User: The target is a thioredoxin domain-containing protein from Timema.

Target sequence: MATAINPLPKGWDNLPGAEYVVHLDDDSFDKVIKGGTPVLVMFYTSWCGHCKEMKPAYSEAALKLHNNKSPSSIAALNSESNPDVTDLYKIQSFPTLKFFDKGKFVQDYRDARTSEAIVSFIKSVEGTRVAKKKD

Starting nanobody, numbered sequentially along the chain: QVQLVETGGGLVQPGGSLKLSCAASGSISSLAMIGWYRQAPGKQRELVATMYSDGSTNSEDSVKGRFTISRDNAKNTVYLQMNSLKPEDTAVYYCNAWPDDGYRPYYWGQGTQVTVSS

Expert: Every structure here, and every gain, loss or tie, is computed rather than measured.

User: What does p.Tyr103Phe do to the nanobody?

Expert: It ranks about the same, so the starting design remains the parent. Tyr103 in CDR3 only grazes target Gln92, and phenylalanine does likewise. The hydroxyl that distinguishes them appears to contribute little.

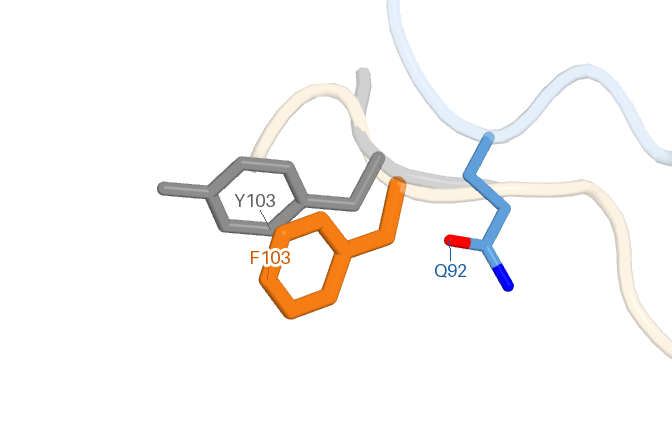
The p.Tyr103Phe mutation beside target Gln92, with the old side chain gray, the new one orange and the target blue. These views use one predicted model apiece and draw its polar contacts as dashes; a bond that most other predictions lack is treated as absent in the text.

User: And p.Tyr52Ser/p.Trp98Leu/p.Gly102Leu/p.Tyr103Gln?

Expert: Predicted binding is far weaker. In the parent, Tyr52 in CDR2 hydrogen-bonds to target Ser46 and Glu80 and rests against target Trp47, while Trp98 in CDR3 lies against target Trp47 and Phe94. The other two positions make only light contact. The variant has no reliable pose; losing those two rings may explain this, but no mutation is isolated.

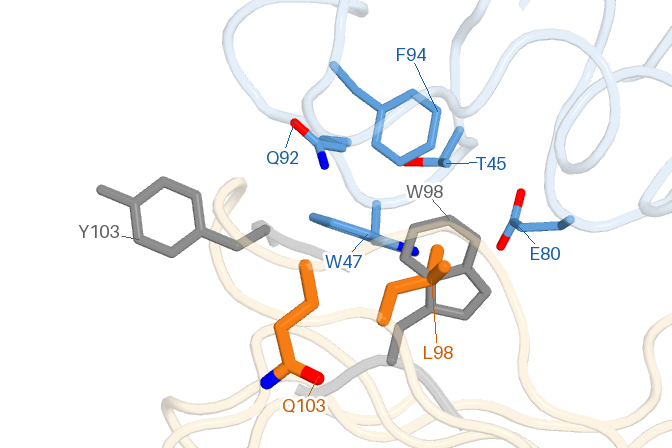
The p.Trp98Leu and p.Tyr103Gln mutations with target Trp47, Gln92 and Phe94.

User: What about p.Trp98Asn alone?

Expert: This ranks far worse than the parent. The nanobody can no longer be placed with confidence. A small polar amide probably cannot replace the broad indole surface that meets target Trp47 and Phe94.

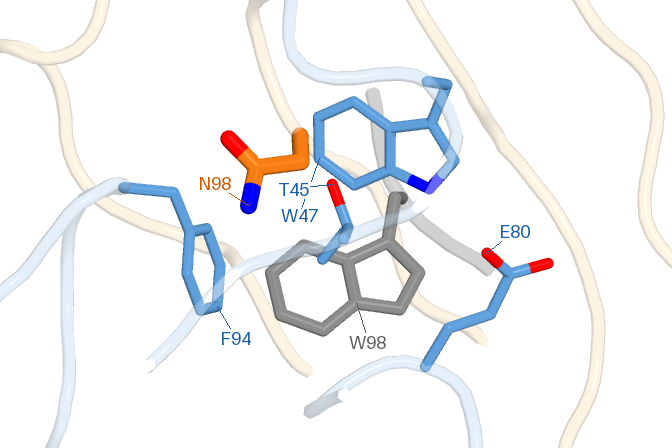
A close-up of p.Trp98Asn with target Thr45, Trp47, Glu80 and Phe94.

User: How does p.Tyr52Trp fare?

Expert: It roughly ties with the parent and is not kept. Tryptophan gives up the hydrogen bonds to target Ser46 and Glu80 and merely brushes target Ser46 and Trp47, while binder Trp98 gains contact with target Thr45. Those hydrogen bonds thus seem dispensable, at least with another aromatic residue here.

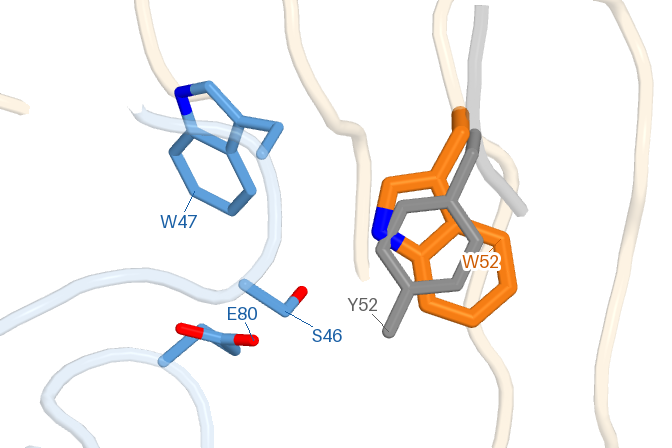
The p.Tyr52Trp mutation near target Ser46, Trp47 and Glu80.

User: What happens with p.Asn58Thr/p.Trp98Tyr/p.Tyr103Lys/p.Arg104Ser?

Expert: The variant ranks far worse. In the parent, Asn58 in CDR2 skims target Lys10, and Tyr103 and Arg104 skim target Gln92. Only Trp98 is firmly packed, making its replacement the main suspect even though tyrosine is aromatic. Without a dependable pose, the new contacts are unknown.

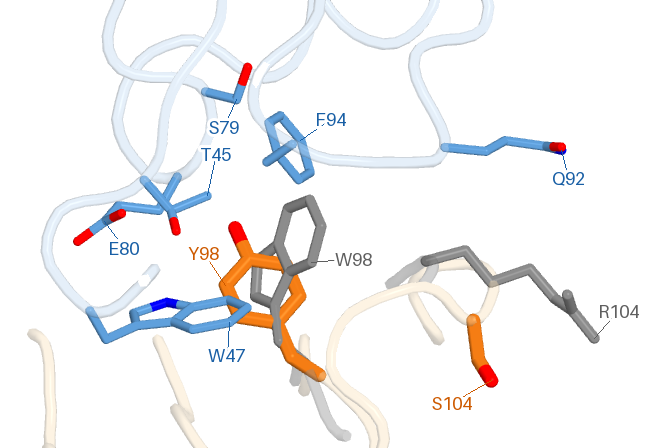
The p.Trp98Tyr and p.Arg104Ser mutations laid onto the parent's pose, with target Trp47, Gln92 and Phe94.

User: And p.Ala32Tyr/p.Tyr52Leu/p.Asn58Glu/p.Arg104Leu?

Expert: Much weaker binding is predicted. No convincing pose emerges, although binder Trp98 is intact. The parent's Ala32 in CDR1 and Tyr52 both sit against target Trp47, so enlarging one and removing the other's ring may spoil that fit. The other mutations could also contribute.

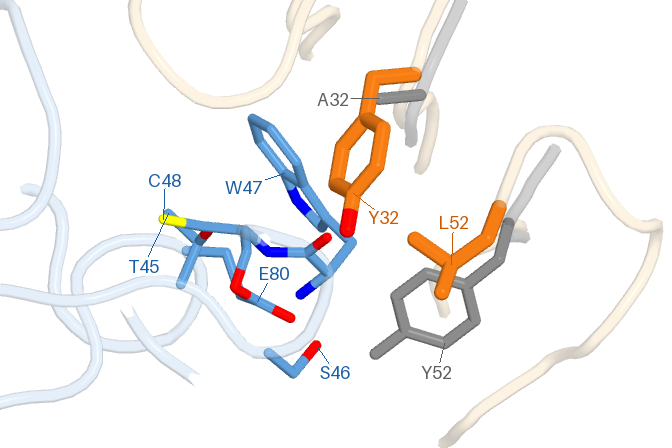
The p.Tyr52Leu and p.Ala32Tyr mutations superposed on the parent's pose, with target Ser46, Trp47 and Glu80.

User: What does p.Ala32Leu/p.Tyr52Ile/p.Asn58Phe/p.Tyr103Gly give?

Expert: It also ranks far worse, and its placement is uncertain. The same two neighbours of target Trp47 change, now both to branched hydrophobic residues. This hints that shape matters beyond hydrophobicity, though the four effects cannot be separated.

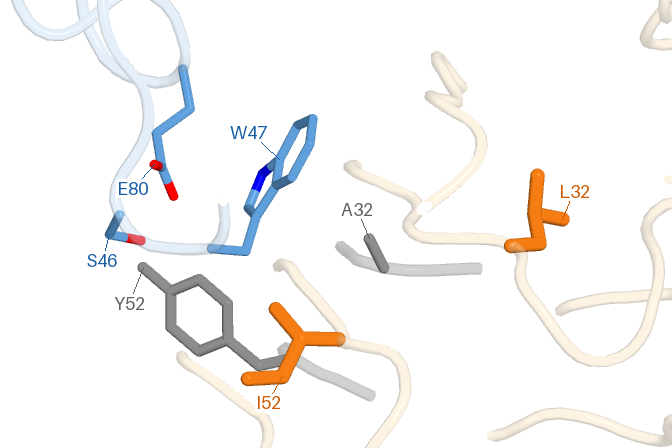
The p.Tyr52Ile and p.Ala32Leu mutations with target Ser46, Trp47 and Glu80.

User: How about p.Met33Gly?

Expert: Predicted binding is weaker. The parent's Met33 in CDR1 nestles against target Trp47 and Glu80, whereas the variant has no trustworthy pose. Glycine removes the side chain that made those contacts and may loosen the loop too.

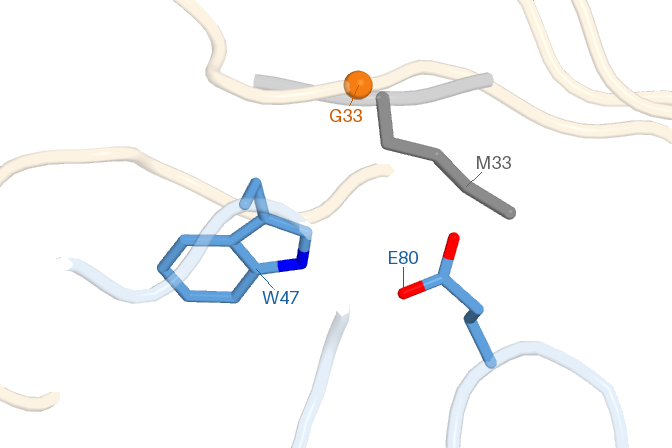
The p.Met33Gly mutation with target Trp47 and Glu80.

User: And p.Met33Gln at the same position?

Expert: That ranks far worse than the parent, again without a settled pose. Glutamine is close to methionine in length but ends in a polar amide. Taken with glycine, it suggests that the space beside target Trp47 calls for nonpolar packing.

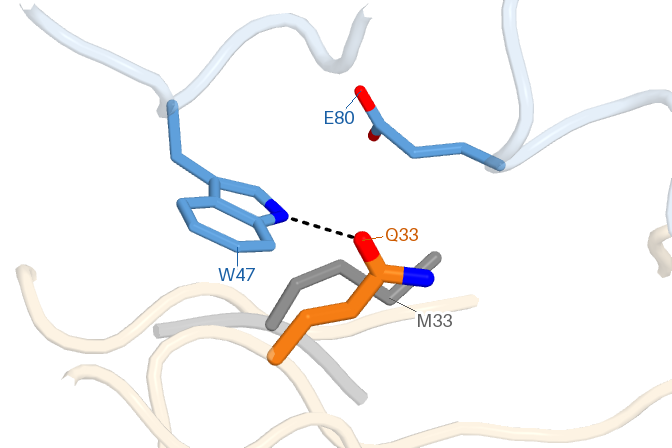
A view of p.Met33Gln beside target Trp47 and Glu80.

User: What comes of p.Met33Phe/p.Tyr52Arg/p.Trp98Ile/p.Gly102Met?

Expert: Binding is predicted to be far weaker. Binder Met33, Tyr52 and Trp98 all press against target Trp47 in the parent, so replacing them together probably dismantles that cluster. No clear pose shows what the replacements do.

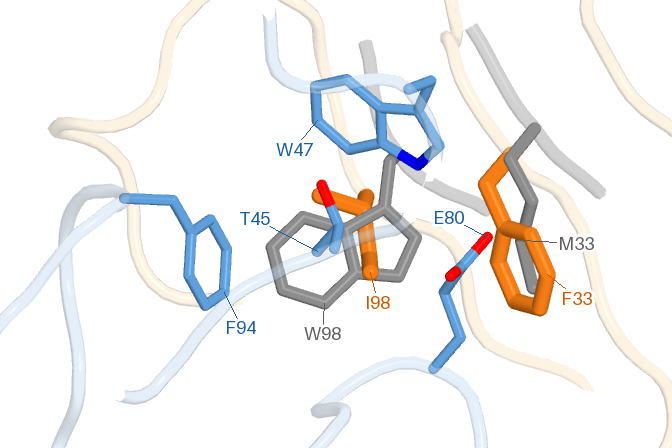
The p.Trp98Ile and p.Met33Phe mutations with target Trp47, Glu80 and Phe94.

User: What is the effect of p.Ala32Thr?

Expert: It ranks worse. Threonine touches target Trp47 just as alanine does, so the contacts do not explain the drop. A branched, partly polar side chain may simply fit less comfortably against the ring than a methyl group.

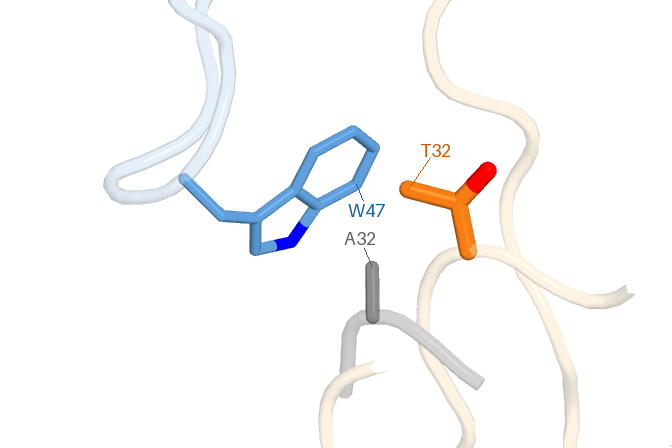
The p.Ala32Thr mutation next to target Trp47.

User: And p.Met33Ile/p.Tyr52Leu/p.Trp98Phe/p.Gly102Trp?

Expert: This combination ranks far worse and cannot be positioned reliably. Three partners of target Trp47 change shape while staying hydrophobic. Binder Gly102, which lightly touches target Trp47, Gln92, Ser93 and Phe94, also acquires a large ring that might crowd the site.

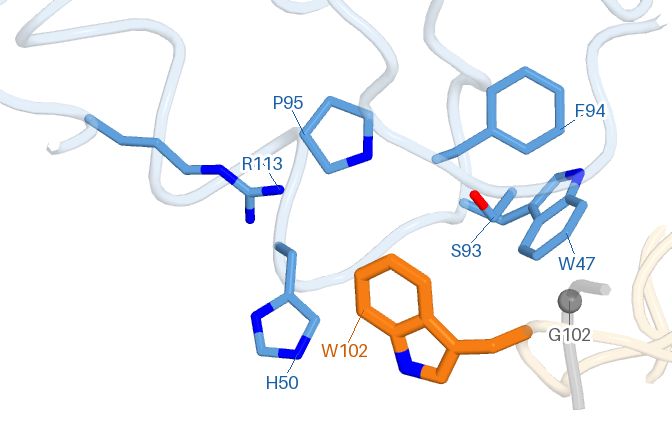
The p.Gly102Trp mutation laid onto the parent's pose, with target Trp47, His50, Ser93 and Phe94.

User: How does p.Asn58Trp/p.Trp98Ile/p.Pro99Phe/p.Gly102Asn compare?

Expert: Its predicted binding is far weaker, and its pose is unresolved. The parent's Pro99 in CDR3 just reaches target Trp47. New aromatic residues at binder positions 58 and 99 apparently cannot make up for the other changes, which include losing Trp98.

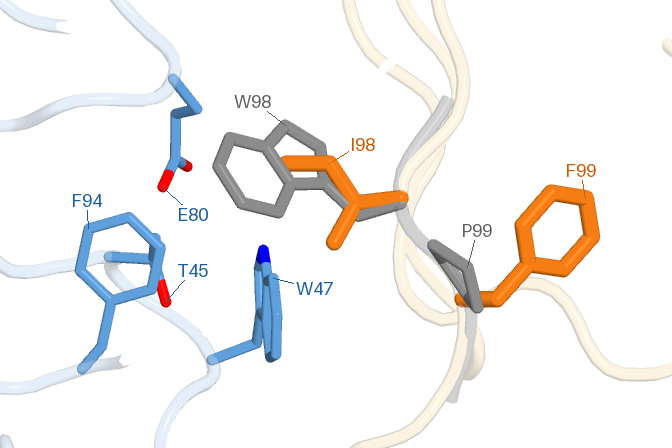
The p.Trp98Ile and p.Pro99Phe mutations overlaid on the parent's pose, with target Trp47 and Phe94.

User: What about p.Trp98Ile/p.Pro99Arg/p.Gly102Trp/p.Arg104Asp?

Expert: It ranks far worse than the parent. All four mutations lie in CDR3, and no credible pose remains. Losing the packing of binder Trp98 against target Trp47 and Phe94 could be enough, so this says little about the other three individually.

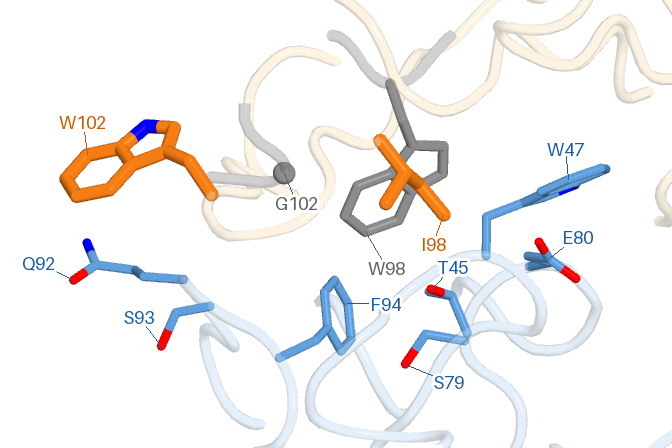
The p.Trp98Ile and p.Gly102Trp mutations with target Trp47, Gln92, Ser93 and Phe94.

User: And p.Trp98Met/p.Gly102Leu/p.Tyr103Ser/p.Arg104Tyr?

Expert: Again predicted binding is far weaker, with no firm placement. Flexible methionine lacks the flat face that binder Trp98 offers target Trp47 and Phe94. That is a plausible cause, although three light contacts with target Gln92 are altered too.

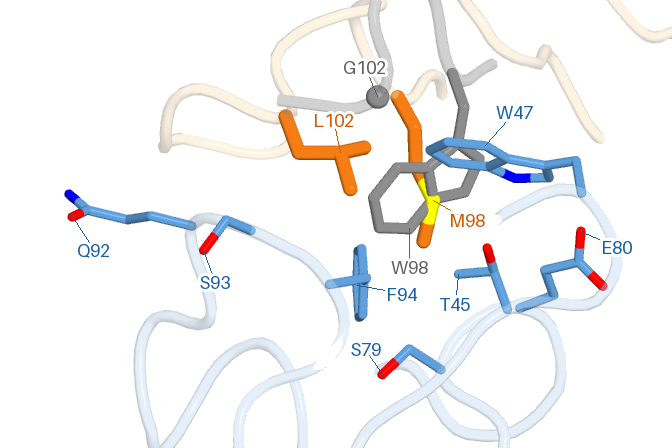
The p.Trp98Met and p.Gly102Leu mutations with target Trp47, Gln92 and Phe94.

User: What does p.Pro99Arg do by itself?

Expert: It ranks better and becomes the parent. Arginine, like proline, makes only glancing contact with target Trp47, so its own contacts do not account for the gain. Removing proline's backbone constraint may let CDR3 settle differently.

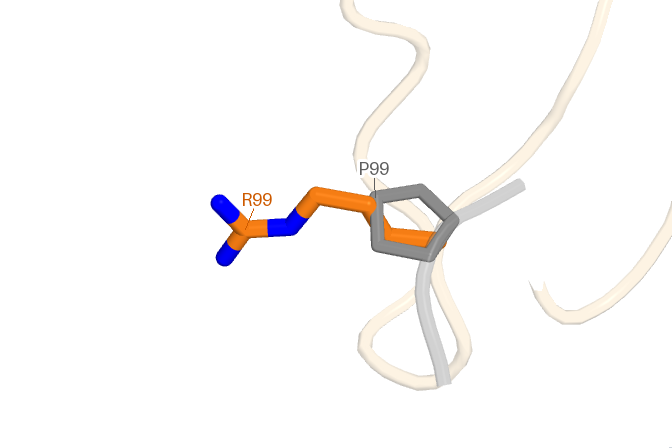
The p.Pro99Arg mutation, with no target residue near enough to draw.

User: How does p.Ile34Met do on that parent?

Expert: It ranks worse and is set aside. Neither residue at this CDR1 position keeps contact with the target. Elsewhere, binder Tyr37, Arg45 and Pro105 gain packing against target Glu80, Pro83 and Gln92 respectively, but this parent's salt bridge from Arg104 to target Asp87 disappears. That loss may outweigh the gains.

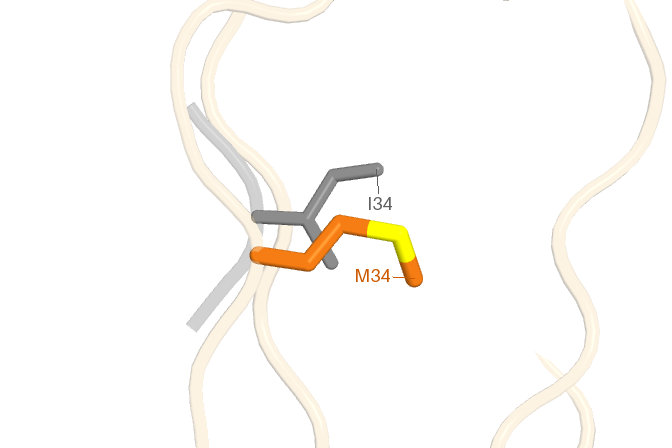
The p.Ile34Met mutation, with no target residue within drawing range.

User: And p.Leu31Phe/p.Ile34Met/p.Tyr103Asp/p.Tyr106Lys?

Expert: Predicted binding is stronger, and all four mutations are carried forward. In CDR3, Tyr106 has no lasting target contact, whereas Lys106 forms a salt bridge with target Asp87. Binder positions 31 and 34 make no steady contact before or after, and Asp103 loses the faint touch on target Gln92.

Binder Tyr37 and Leu47 gain packing against target Glu80, as does Arg45 against target Pro83. Binder Trp98 loses contact with target Ser79, and Arg104 again loses its bridge to target Asp87. Lys106 may compensate by pairing with that same carboxylate, but no variant isolates it.

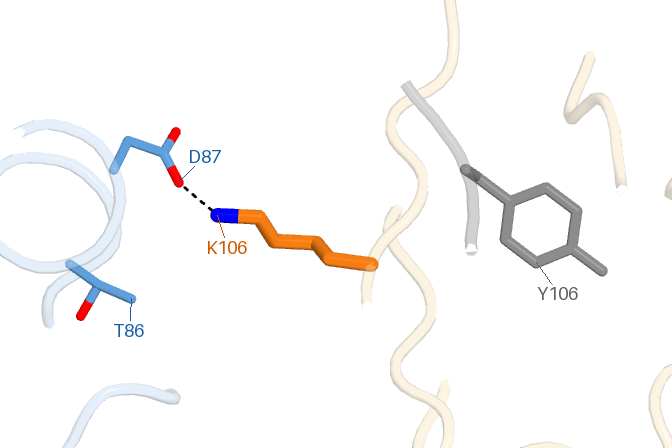
The p.Tyr106Lys mutation with target Thr86 and Asp87, the previous parent laid onto the new pose.

User: Which design is best overall?

Expert: The one carrying p.Leu31Phe/p.Ile34Met/p.Pro99Arg/p.Tyr103Asp/p.Tyr106Lys. It ranks far better than the start, and its interface is predicted with moderate confidence.

Its sequence: QVQLVETGGGLVQPGGSLKLSCAASGSISSFAMMGWYRQAPGKQRELVATMYSDGSTNSEDSVKGRFTISRDNAKNTVYLQMNSLKPEDTAVYYCNAWRDDGDRPKYWGQGTQVTVSS

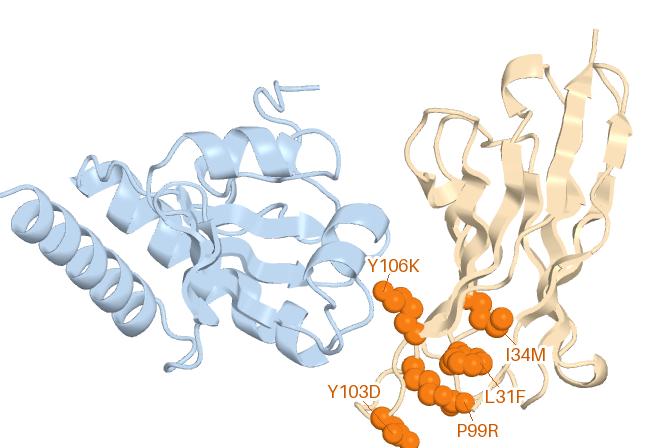
The whole final complex, with the target pale blue, the binder pale orange and the mutated side chains as orange spheres.

User: What does this target want from a binder?

Expert: The predictions favor a close, largely nonpolar fit around target Trp47. On the binder, that means a small alanine at 32, methionine at 33, an aromatic residue at 52, and tryptophan at 98, which also meets target Thr86 and Phe94.

The framework supplies further contacts, though no variant tests them. Binder Tyr37, Arg45, Leu47 and Trp108 together cover target Glu80, Ser81 and Pro83, and binder Gln44 hydrogen-bonds to the backbone of target Asp26. Positive charge appears to suit the target's acidic helix, where binder Arg45 pairs with target Asp84 and Asp87, and binder Lys106 with the latter.

The predictions favor arginine over proline at binder position 99 and leave some freedom at 103. They disfavor replacing Trp98, removing Met33's side chain or making it polar, enlarging Ala32, and changing several partners of target Trp47 at once.